Client: The target is UPF0235 protein SYN_00105 from Syntrophus: MFVIPIQERKNGVSFCVHVLPRSAKCALAGAQEGALRIKLTAPPVDGKANDECLEFLAGILGVKKGQMDIISGHTSRRKIVQIMNVPREPLENRLSTLLQDKLSGKDGRKDTASGRKA

The starting nanobody, numbered sequentially along its chain, is: QVQLVETGGGLVQPGGSLRLSCTASGFTFKYAAMTWYRQAPGKQRELVAVIEAVLDTINYTDSVRGRFTISRDNTKNMVYLQMNSLKPEDTAVYYCNVVLNSSWGQGTQVTVSS

Structure prediction before any mutation:
């Protein structure tokens, strides 16, 4: 069900991100065509979107921004992000949680989705 | 460097209350999923509560649901755990963390005993 490929690297992992710039706020926008889609507020120029991309991902994944780098696609909306010193399986589990319906949360109060286990 | 400092633990009688605090730095707090874990002597560390930022959800382990409340203050980079109706089985070292971080702080000892 989760379809973002995670490649193991010598000292970490990498995966594809598709950036949607000039959004009202930073947010997850699902997964499509093997890429994690994220909305960013930065304009799609120079390094602003890249810096915001890494900052957002570092926050939602709980890693240091310095552990992360864009290794491909610096000027493209589709980017390859590498994270050093993170094993594949925990990252896959975290991304799966982030991409699954918010209905899986038992005690969520901020989501308007129906269902008890949401 | 992710840094997590837990405070607020102590000795309390059954039925009492404590509020734990966690100061966090080294990552973008406003996007982070913050967690509380606990570890009783001789037991594995177990998840107690999680508060998401991006997903806007909260979840508790069954044994604390209705007694513990996790909250956060993004302006202070702090996460809290309000613990009410404490029981002897809640005795443990409590740790906060952020999802995927593999390092732990010192924790804060909570002891519930008569």
């Amino acid at each position: 069900m989760f379809v973002i490929p995670i490649q193991e690297r010598k000292n970490g992992v990498s995966f594809c991100v598709h950036v949607l710039p000039r959004s009202a706020k930073c947010a997850l926008a699902g997964a499509q065509e093997g890429a994690l889609r994220i909305k960013l507020t930065a304009p799609p120029v120079d390094g602003k979107a890249n810096d915001e991309c890494l900052e957002f991902l570092a926050g939602i994944l709980g890693v240091k921004k310095g552990q992360m780098d864009i290794i491909s696609g610096h000027t493209s909306r589709r980017k390859i992000v590498q994270i050093m010193n993170v094993p594949r399986e925990p990252l896959e589990n975290r991304l799966s949680t982030l991409l699954q319906d918010k209905l899986s949360g038992k005690d969520g109060r901020k989501d308007t989705a129906s269902g008890r286990k949401a | 460097q992710v840094q997590l400092v837990e405070t607020g633990g102590g000795l309390v009688q059954p039925g009492g209350s404590l509020r734990l605090s966690c100061t966090a730095s080294g990552f973008t707090f406003k996007y982070a999923a913050m967690t509380w874990y606990r570890q009783a002597p001789g037991k594995q560390r177990e998840l107690v509560a999680v508060i998401e930022a991006v997903l806007d959800t909260i979840n508790y382990t069954d044994s604390v649901r209705g007694r513990f409340t996790i909250s956060r203050d993004n302006t202070k980079n702090m996460v809290y755990l309000q613990m009410n109706s404490l029981k002897p089985e809640d005795t443990a070292v409590y740790y906060c963390n952020v999802v995927l971080n593999s390092s732990w702080g010192q924790g804060t000892q909570v002891t519930v005993s008569s």

Consultant: All structures and binding outcomes here are computed, not measured.

Client: Is complex formation favoured or disfavoured by L55W+L100E?

Consultant: Disfavoured, by prediction. In the starting design, our incumbent, CDR2's L55 rests on target L98, and CDR3's L100 on target L61, P90, L91 and R94. The variant has no reliable pose. A charge on that largely hydrophobic patch may be costly, but so may the bulky tryptophan.

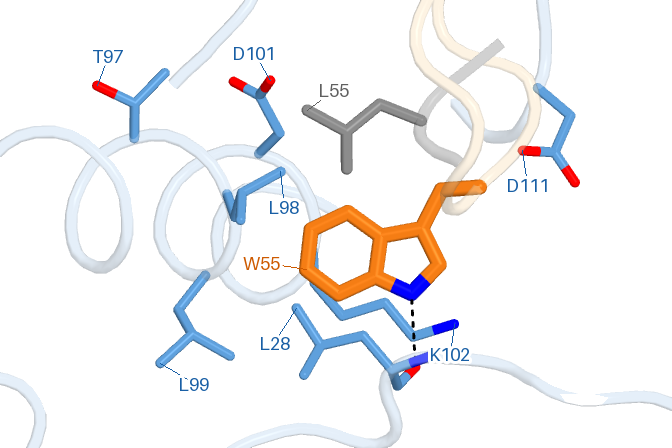
L55W near target L28, T97 and L98, with the old side chain gray, the new one orange and target residues blue. Dashes in these pictures mark polar contacts in a single prediction; the text follows the consensus of the predictions, so the two can differ.

Client: Weaker or stronger: the binder with Y31V?

Consultant: Weaker, as modelled. CDR1's Y31 lies against target C26, F56 and G59, a surface valine is probably too small to cover. No dependable pose emerges.

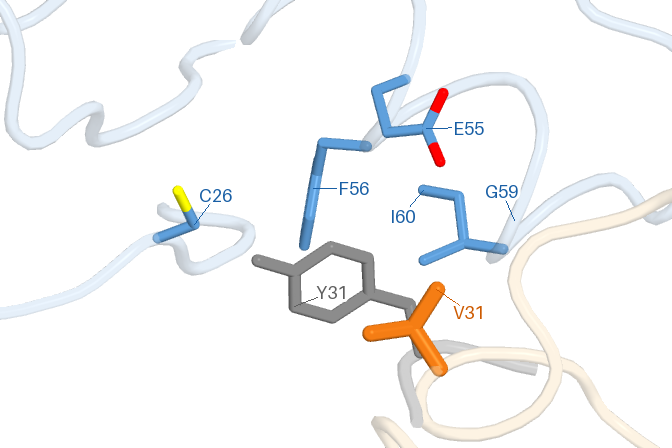
Y31V near target C26, F56 and G59.

Client: Is K30R+T57S an improvement or a regression?

Consultant: Neither; it is predicted on par, so the incumbent stays. K30 in CDR1 has no consistent contact, and T57 in CDR2 only grazes target K102. There seems little to lose, although the variant's pose is uncertain.

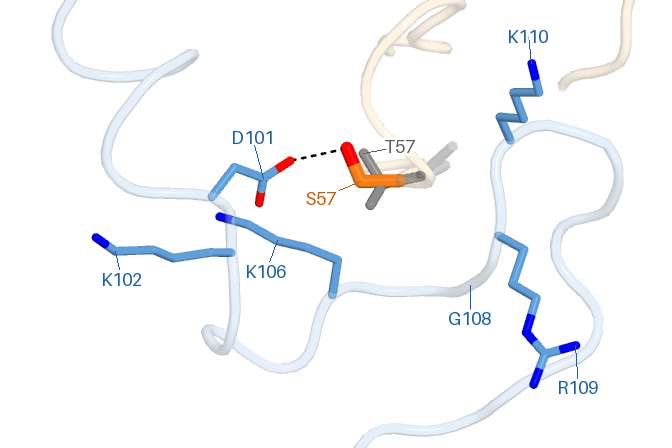
T57S near target D101 and K102.

Client: Does N59Q+V98L weaken or strengthen the association?

Consultant: It strengthens it greatly in the prediction, and this becomes the incumbent. CDR2's residue 59 brushes target K106 and D107, and now S104 and G105 too. CDR3's residue 98 sits on target G62 either way.

Elsewhere, binder Y31 and A33 gain backbone hydrogen bonds to target I60 and G59, and binder V2 meets target K64. Binder Y31 gives up its packing on G59, and L100 its packing on L61. Better backbone pairing may explain the gain, but neither replacement can be credited alone.

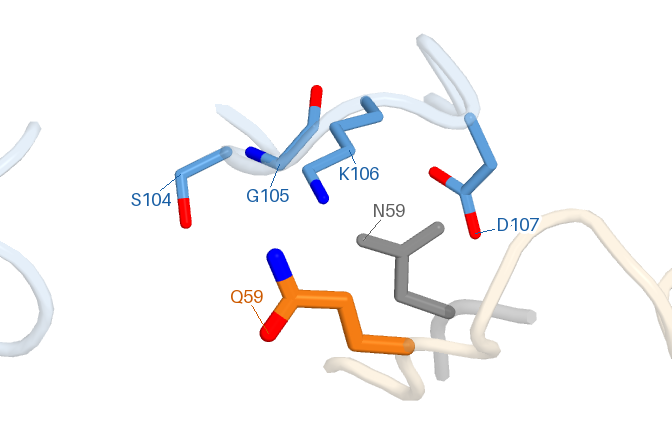
N59Q near target S104, G105, K106 and D107.

Client: If the binder carried V99G, would binding get stronger?

Consultant: No, it is expected to weaken sharply. CDR3's V99 leans on target R94, whereas glycine only skims target L61 and G62. The pose moves, and binder L100 gains a backbone bond to L61, which apparently cannot offset the lost side chain and a floppier loop.

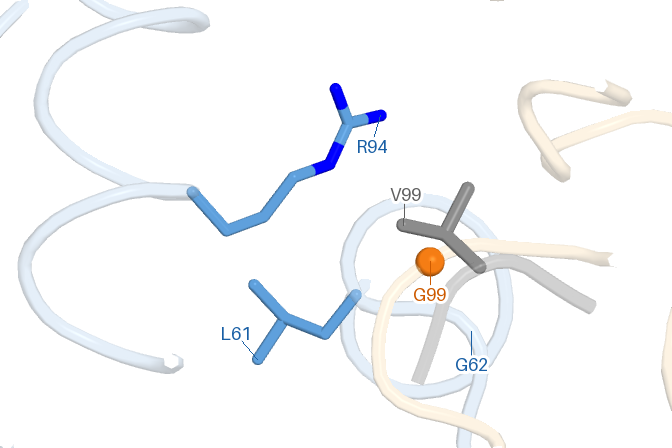
V99G near target L61, G62 and R94.

Client: Does L100I+S103T give the target a stronger partner?

Consultant: No, a much weaker one, as computed. Binder L100 now has a backbone bond to target G62 and nestles against V63, P90, L91 and R94. Isoleucine keeps the bond and V63 but trades the other three for V86. CDR3's residue 103 grazes target K64 either way, so isoleucine's different branching is the likelier cause, though it is not isolated.

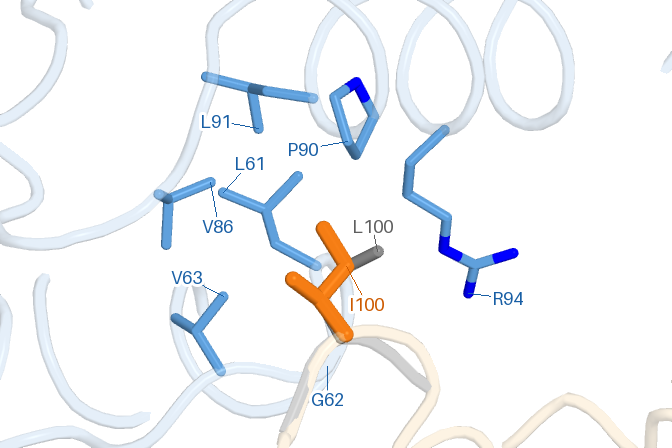
L100I near target V63, V86, P90, L91 and R94.

Client: Is complex formation favoured or disfavoured by T28L?

Consultant: Disfavoured, the prediction says. CDR1's T28 both touches and hydrogen-bonds to target E55. Leucine keeps the touch but has no hydroxyl for the carboxylate, which probably accounts for the loss.

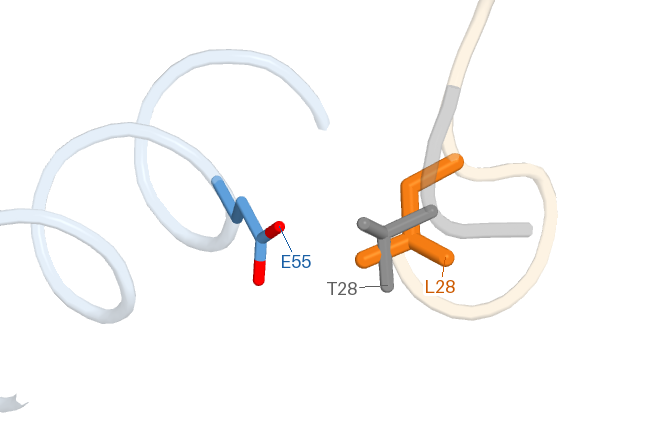
T28L beside target E55.

Client: Weaker or stronger with N101S?

Consultant: Predicted weaker. CDR3's N101 makes a backbone bond to target G62 and rests against K64; the shorter serine keeps only the bond. The binder also shifts, losing L100's contact with target P90 and the salt bridge from framework R65 to target D107. Asparagine may help seat the loop.

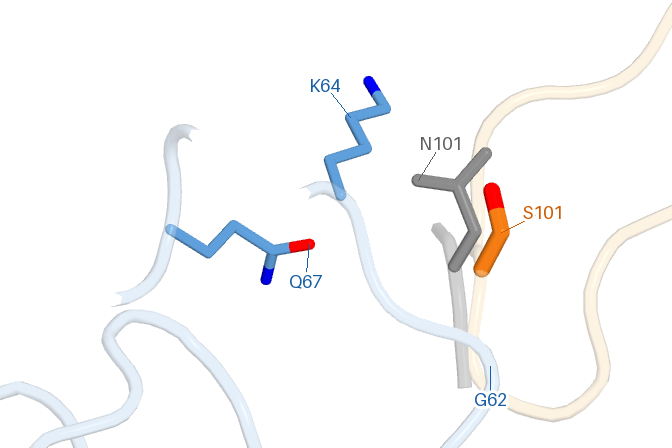
N101S near target G62 and K64.

Client: Is D56T+I58V an improvement or a regression?

Consultant: Neither; the modelled binding is level, and the incumbent stands. Both are in CDR2. Residue 56 has no lasting contact in either form, and residue 58 swaps glancing contacts with target D107 and R109 for one with R116. The pose shifts and binder L100 leaves target P90, at no evident cost.

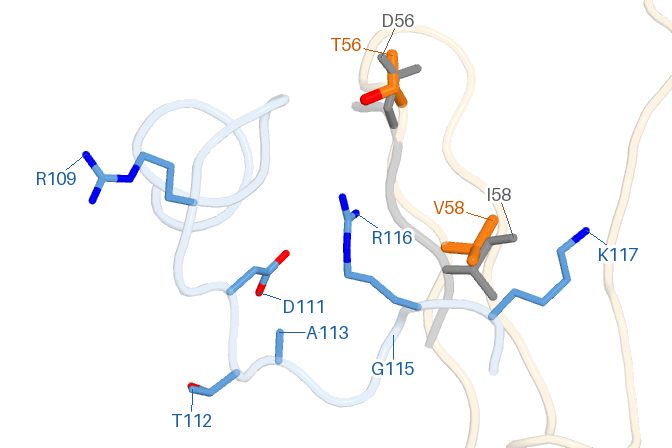
D56T+I58V near target R109, D111 and R116.

Client: Does A33V weaken or strengthen the association?

Consultant: It weakens it severely, by prediction. CDR1's A33 bonds backbone to backbone with target G59, and valine yields no trustworthy pose. Such a close approach may leave no room for a branched side chain.

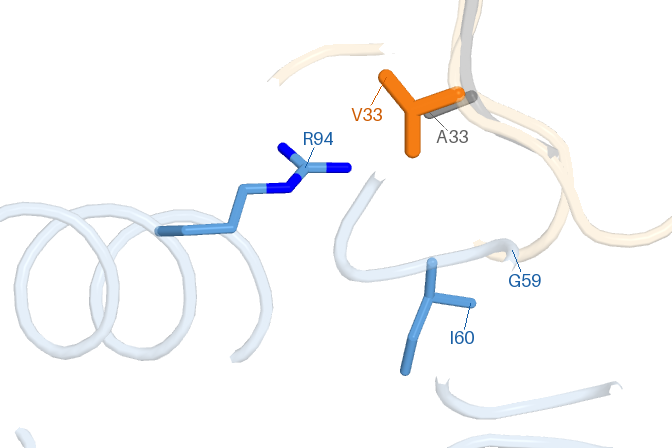
A33V near target G59, I60 and R94.

Client: Would L100D make binding stronger?

Consultant: No, it is predicted to be far weaker, with no convincing pose. Aspartate puts a short, charged group where leucine fits among target V63, P90, L91 and R94. Despite the nearby arginine, this site appears to want hydrophobic contact, consistent with the earlier variant containing L100E.

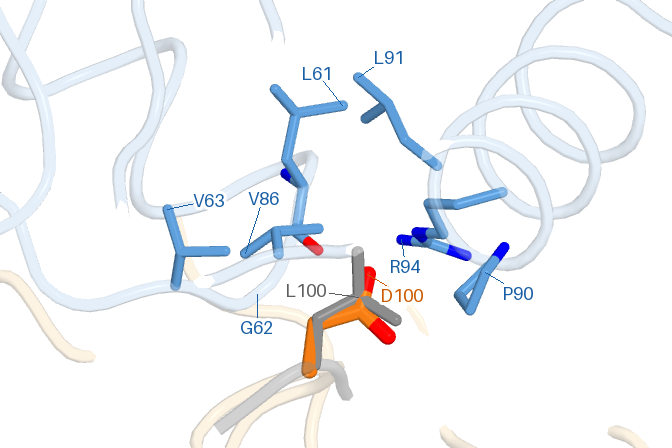
L100D laid onto the incumbent's pose, near target V63, P90, L91 and R94.

Client: Does L55Y give the target a stronger partner?

Consultant: No, an equivalent one in the prediction, so L55 stays. Tyrosine keeps leucine's contact with target L98, adds one with L28 and hydrogen-bonds to L28's backbone. However, the pose moves and binder R65 loses its salt bridge to target D107, so gains and losses may cancel.

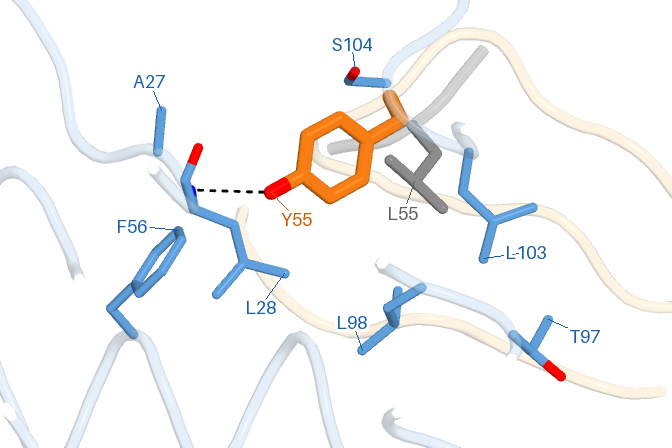
L55Y near target L28 and L98.

Client: Is complex formation favoured or disfavoured by L55M+L100F?

Consultant: Disfavoured, as computed. Methionine only brushes target L28, L98 and R109, loosening the hold on L98. Phenylalanine retains the G62 bond and target V63, P90 and L91, and adds packing on G62 and V86, but loses R94.

In the shifted pose, binder T57 bonds to target D101, and V99 packs against G62 and gains a backbone bond to it while N101 loses its own. Either replacement could be responsible.

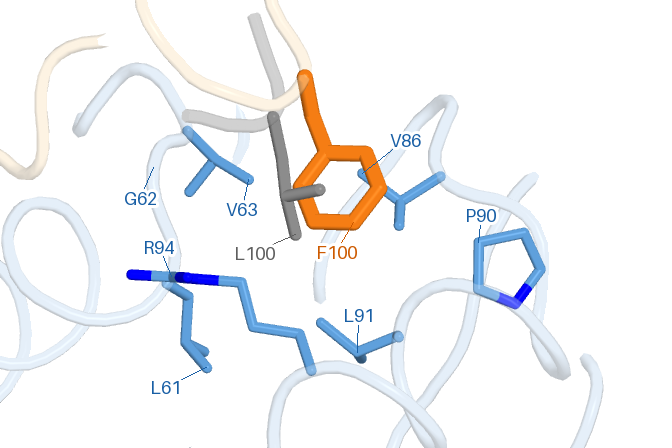
L100F near target G62, V63, V86, P90, L91 and R94.

Client: Weaker or stronger with A32T?

Consultant: Stronger, as modelled, and it becomes the incumbent. CDR1's A32 hardly reaches target G59, while threonine settles against it as the pose adjusts. Glycine has no side chain, so a slightly larger neighbour plausibly fills the space.

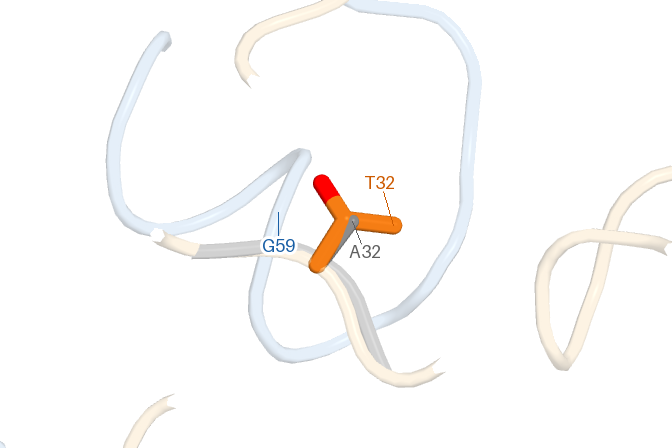
A32T beside target G59.

Client: Is Y31E+T32Q an improvement or a regression?

Consultant: A large predicted regression, without a reliable pose. Binder Y31 covers target C26, E55 and F56 and makes a backbone bond to I60, while T32 sits on G59. Glutamate removes the ring and brings negative charge near E55, and glutamine may be too long. Their effects cannot be separated.

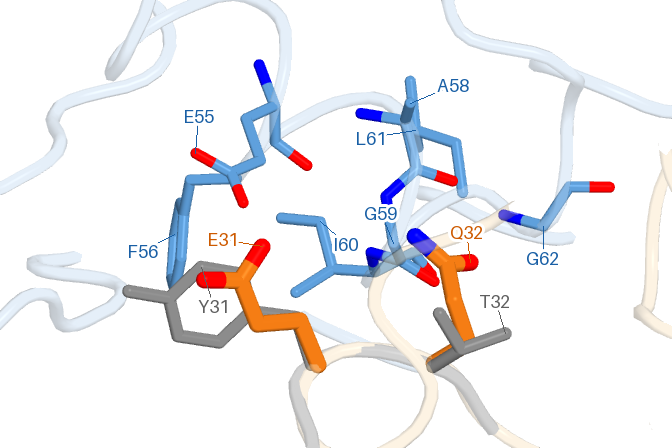
Y31E+T32Q laid onto the incumbent's pose, near target E55, F56, G59 and I60.

Client: Does Q59R weaken or strengthen the association?

Consultant: It strengthens it, by prediction, and is kept. Binder Q59 merely grazes target T97 in the incumbent. With a shift in pose, the long, positive arginine forms a salt bridge to target D101, the likely source of the gain.

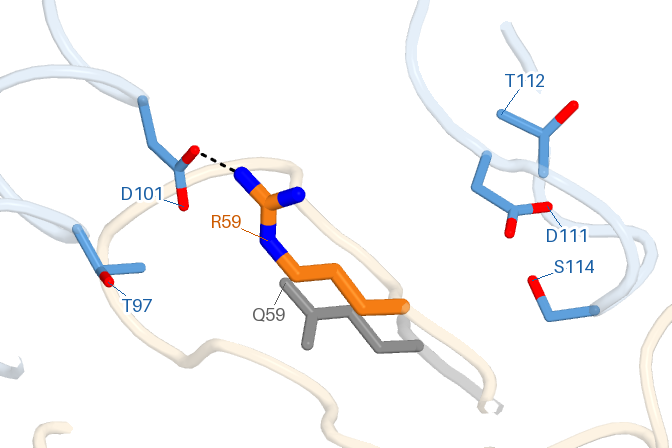
Q59R near target T97 and D101.

Client: Which design is best overall?

Consultant: The one carrying A32T+N59R+V98L, which has a confidently modelled interface and is predicted to bind far better than the start: QVQLVETGGGLVQPGGSLRLSCTASGFTFKYTAMTWYRQAPGKQRELVAVIEAVLDTIRYTDSVRGRFTISRDNTKNMVYLQMNSLKPEDTAVYYCNLVLNSSWGQGTQVTVSS

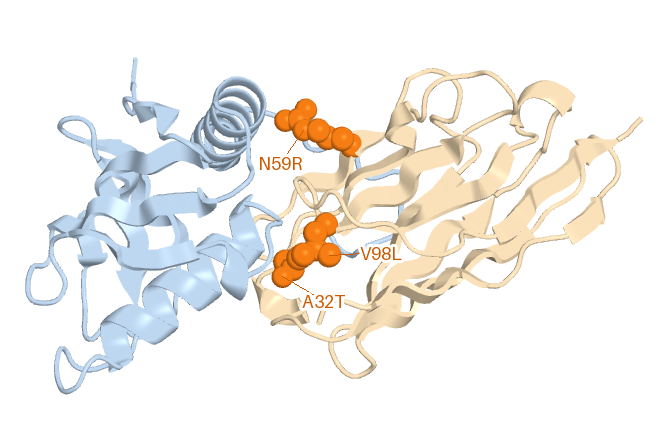
The whole final complex, with the target pale blue, the binder pale orange and side chains that differ from the start as orange spheres.

Client: What does this target want from a binder?

Consultant: The predictions favour close backbone pairing with target I60 and G62, supported by well-fitted side chains. In CDR1, that means a hydrogen-bonding threonine at 28 for target E55, an aromatic at 31 over C26 and F56, threonine at 32 against G59, and a small alanine at 33.

In CDR3, they favour valine at 99 against target R94, leucine at 100 among V63, P90, L91 and R94, and asparagine at 101. Leucine at 98 belongs to the best design, though its own contribution is unresolved.

In CDR2, arginine at 59 pairs with target D101, and leucine or tyrosine at 55 covers L98. Binder E52's salt bridge to target R94 and V54's contacts with F56 and I60 appear in both the starting and final designs, but are untested. Binder positions 30 and 56 to 58 seem to tolerate the modest replacements tried.

The predictions argue against acidic residues at binder 100 and probably 31, and against shrinking 31, 99 or 101, enlarging 33 or removing the hydroxyl at 28. Even hydrophobic substitutes at 100 appear only in variants predicted to bind worse, so shape seems to matter there as well as chemistry.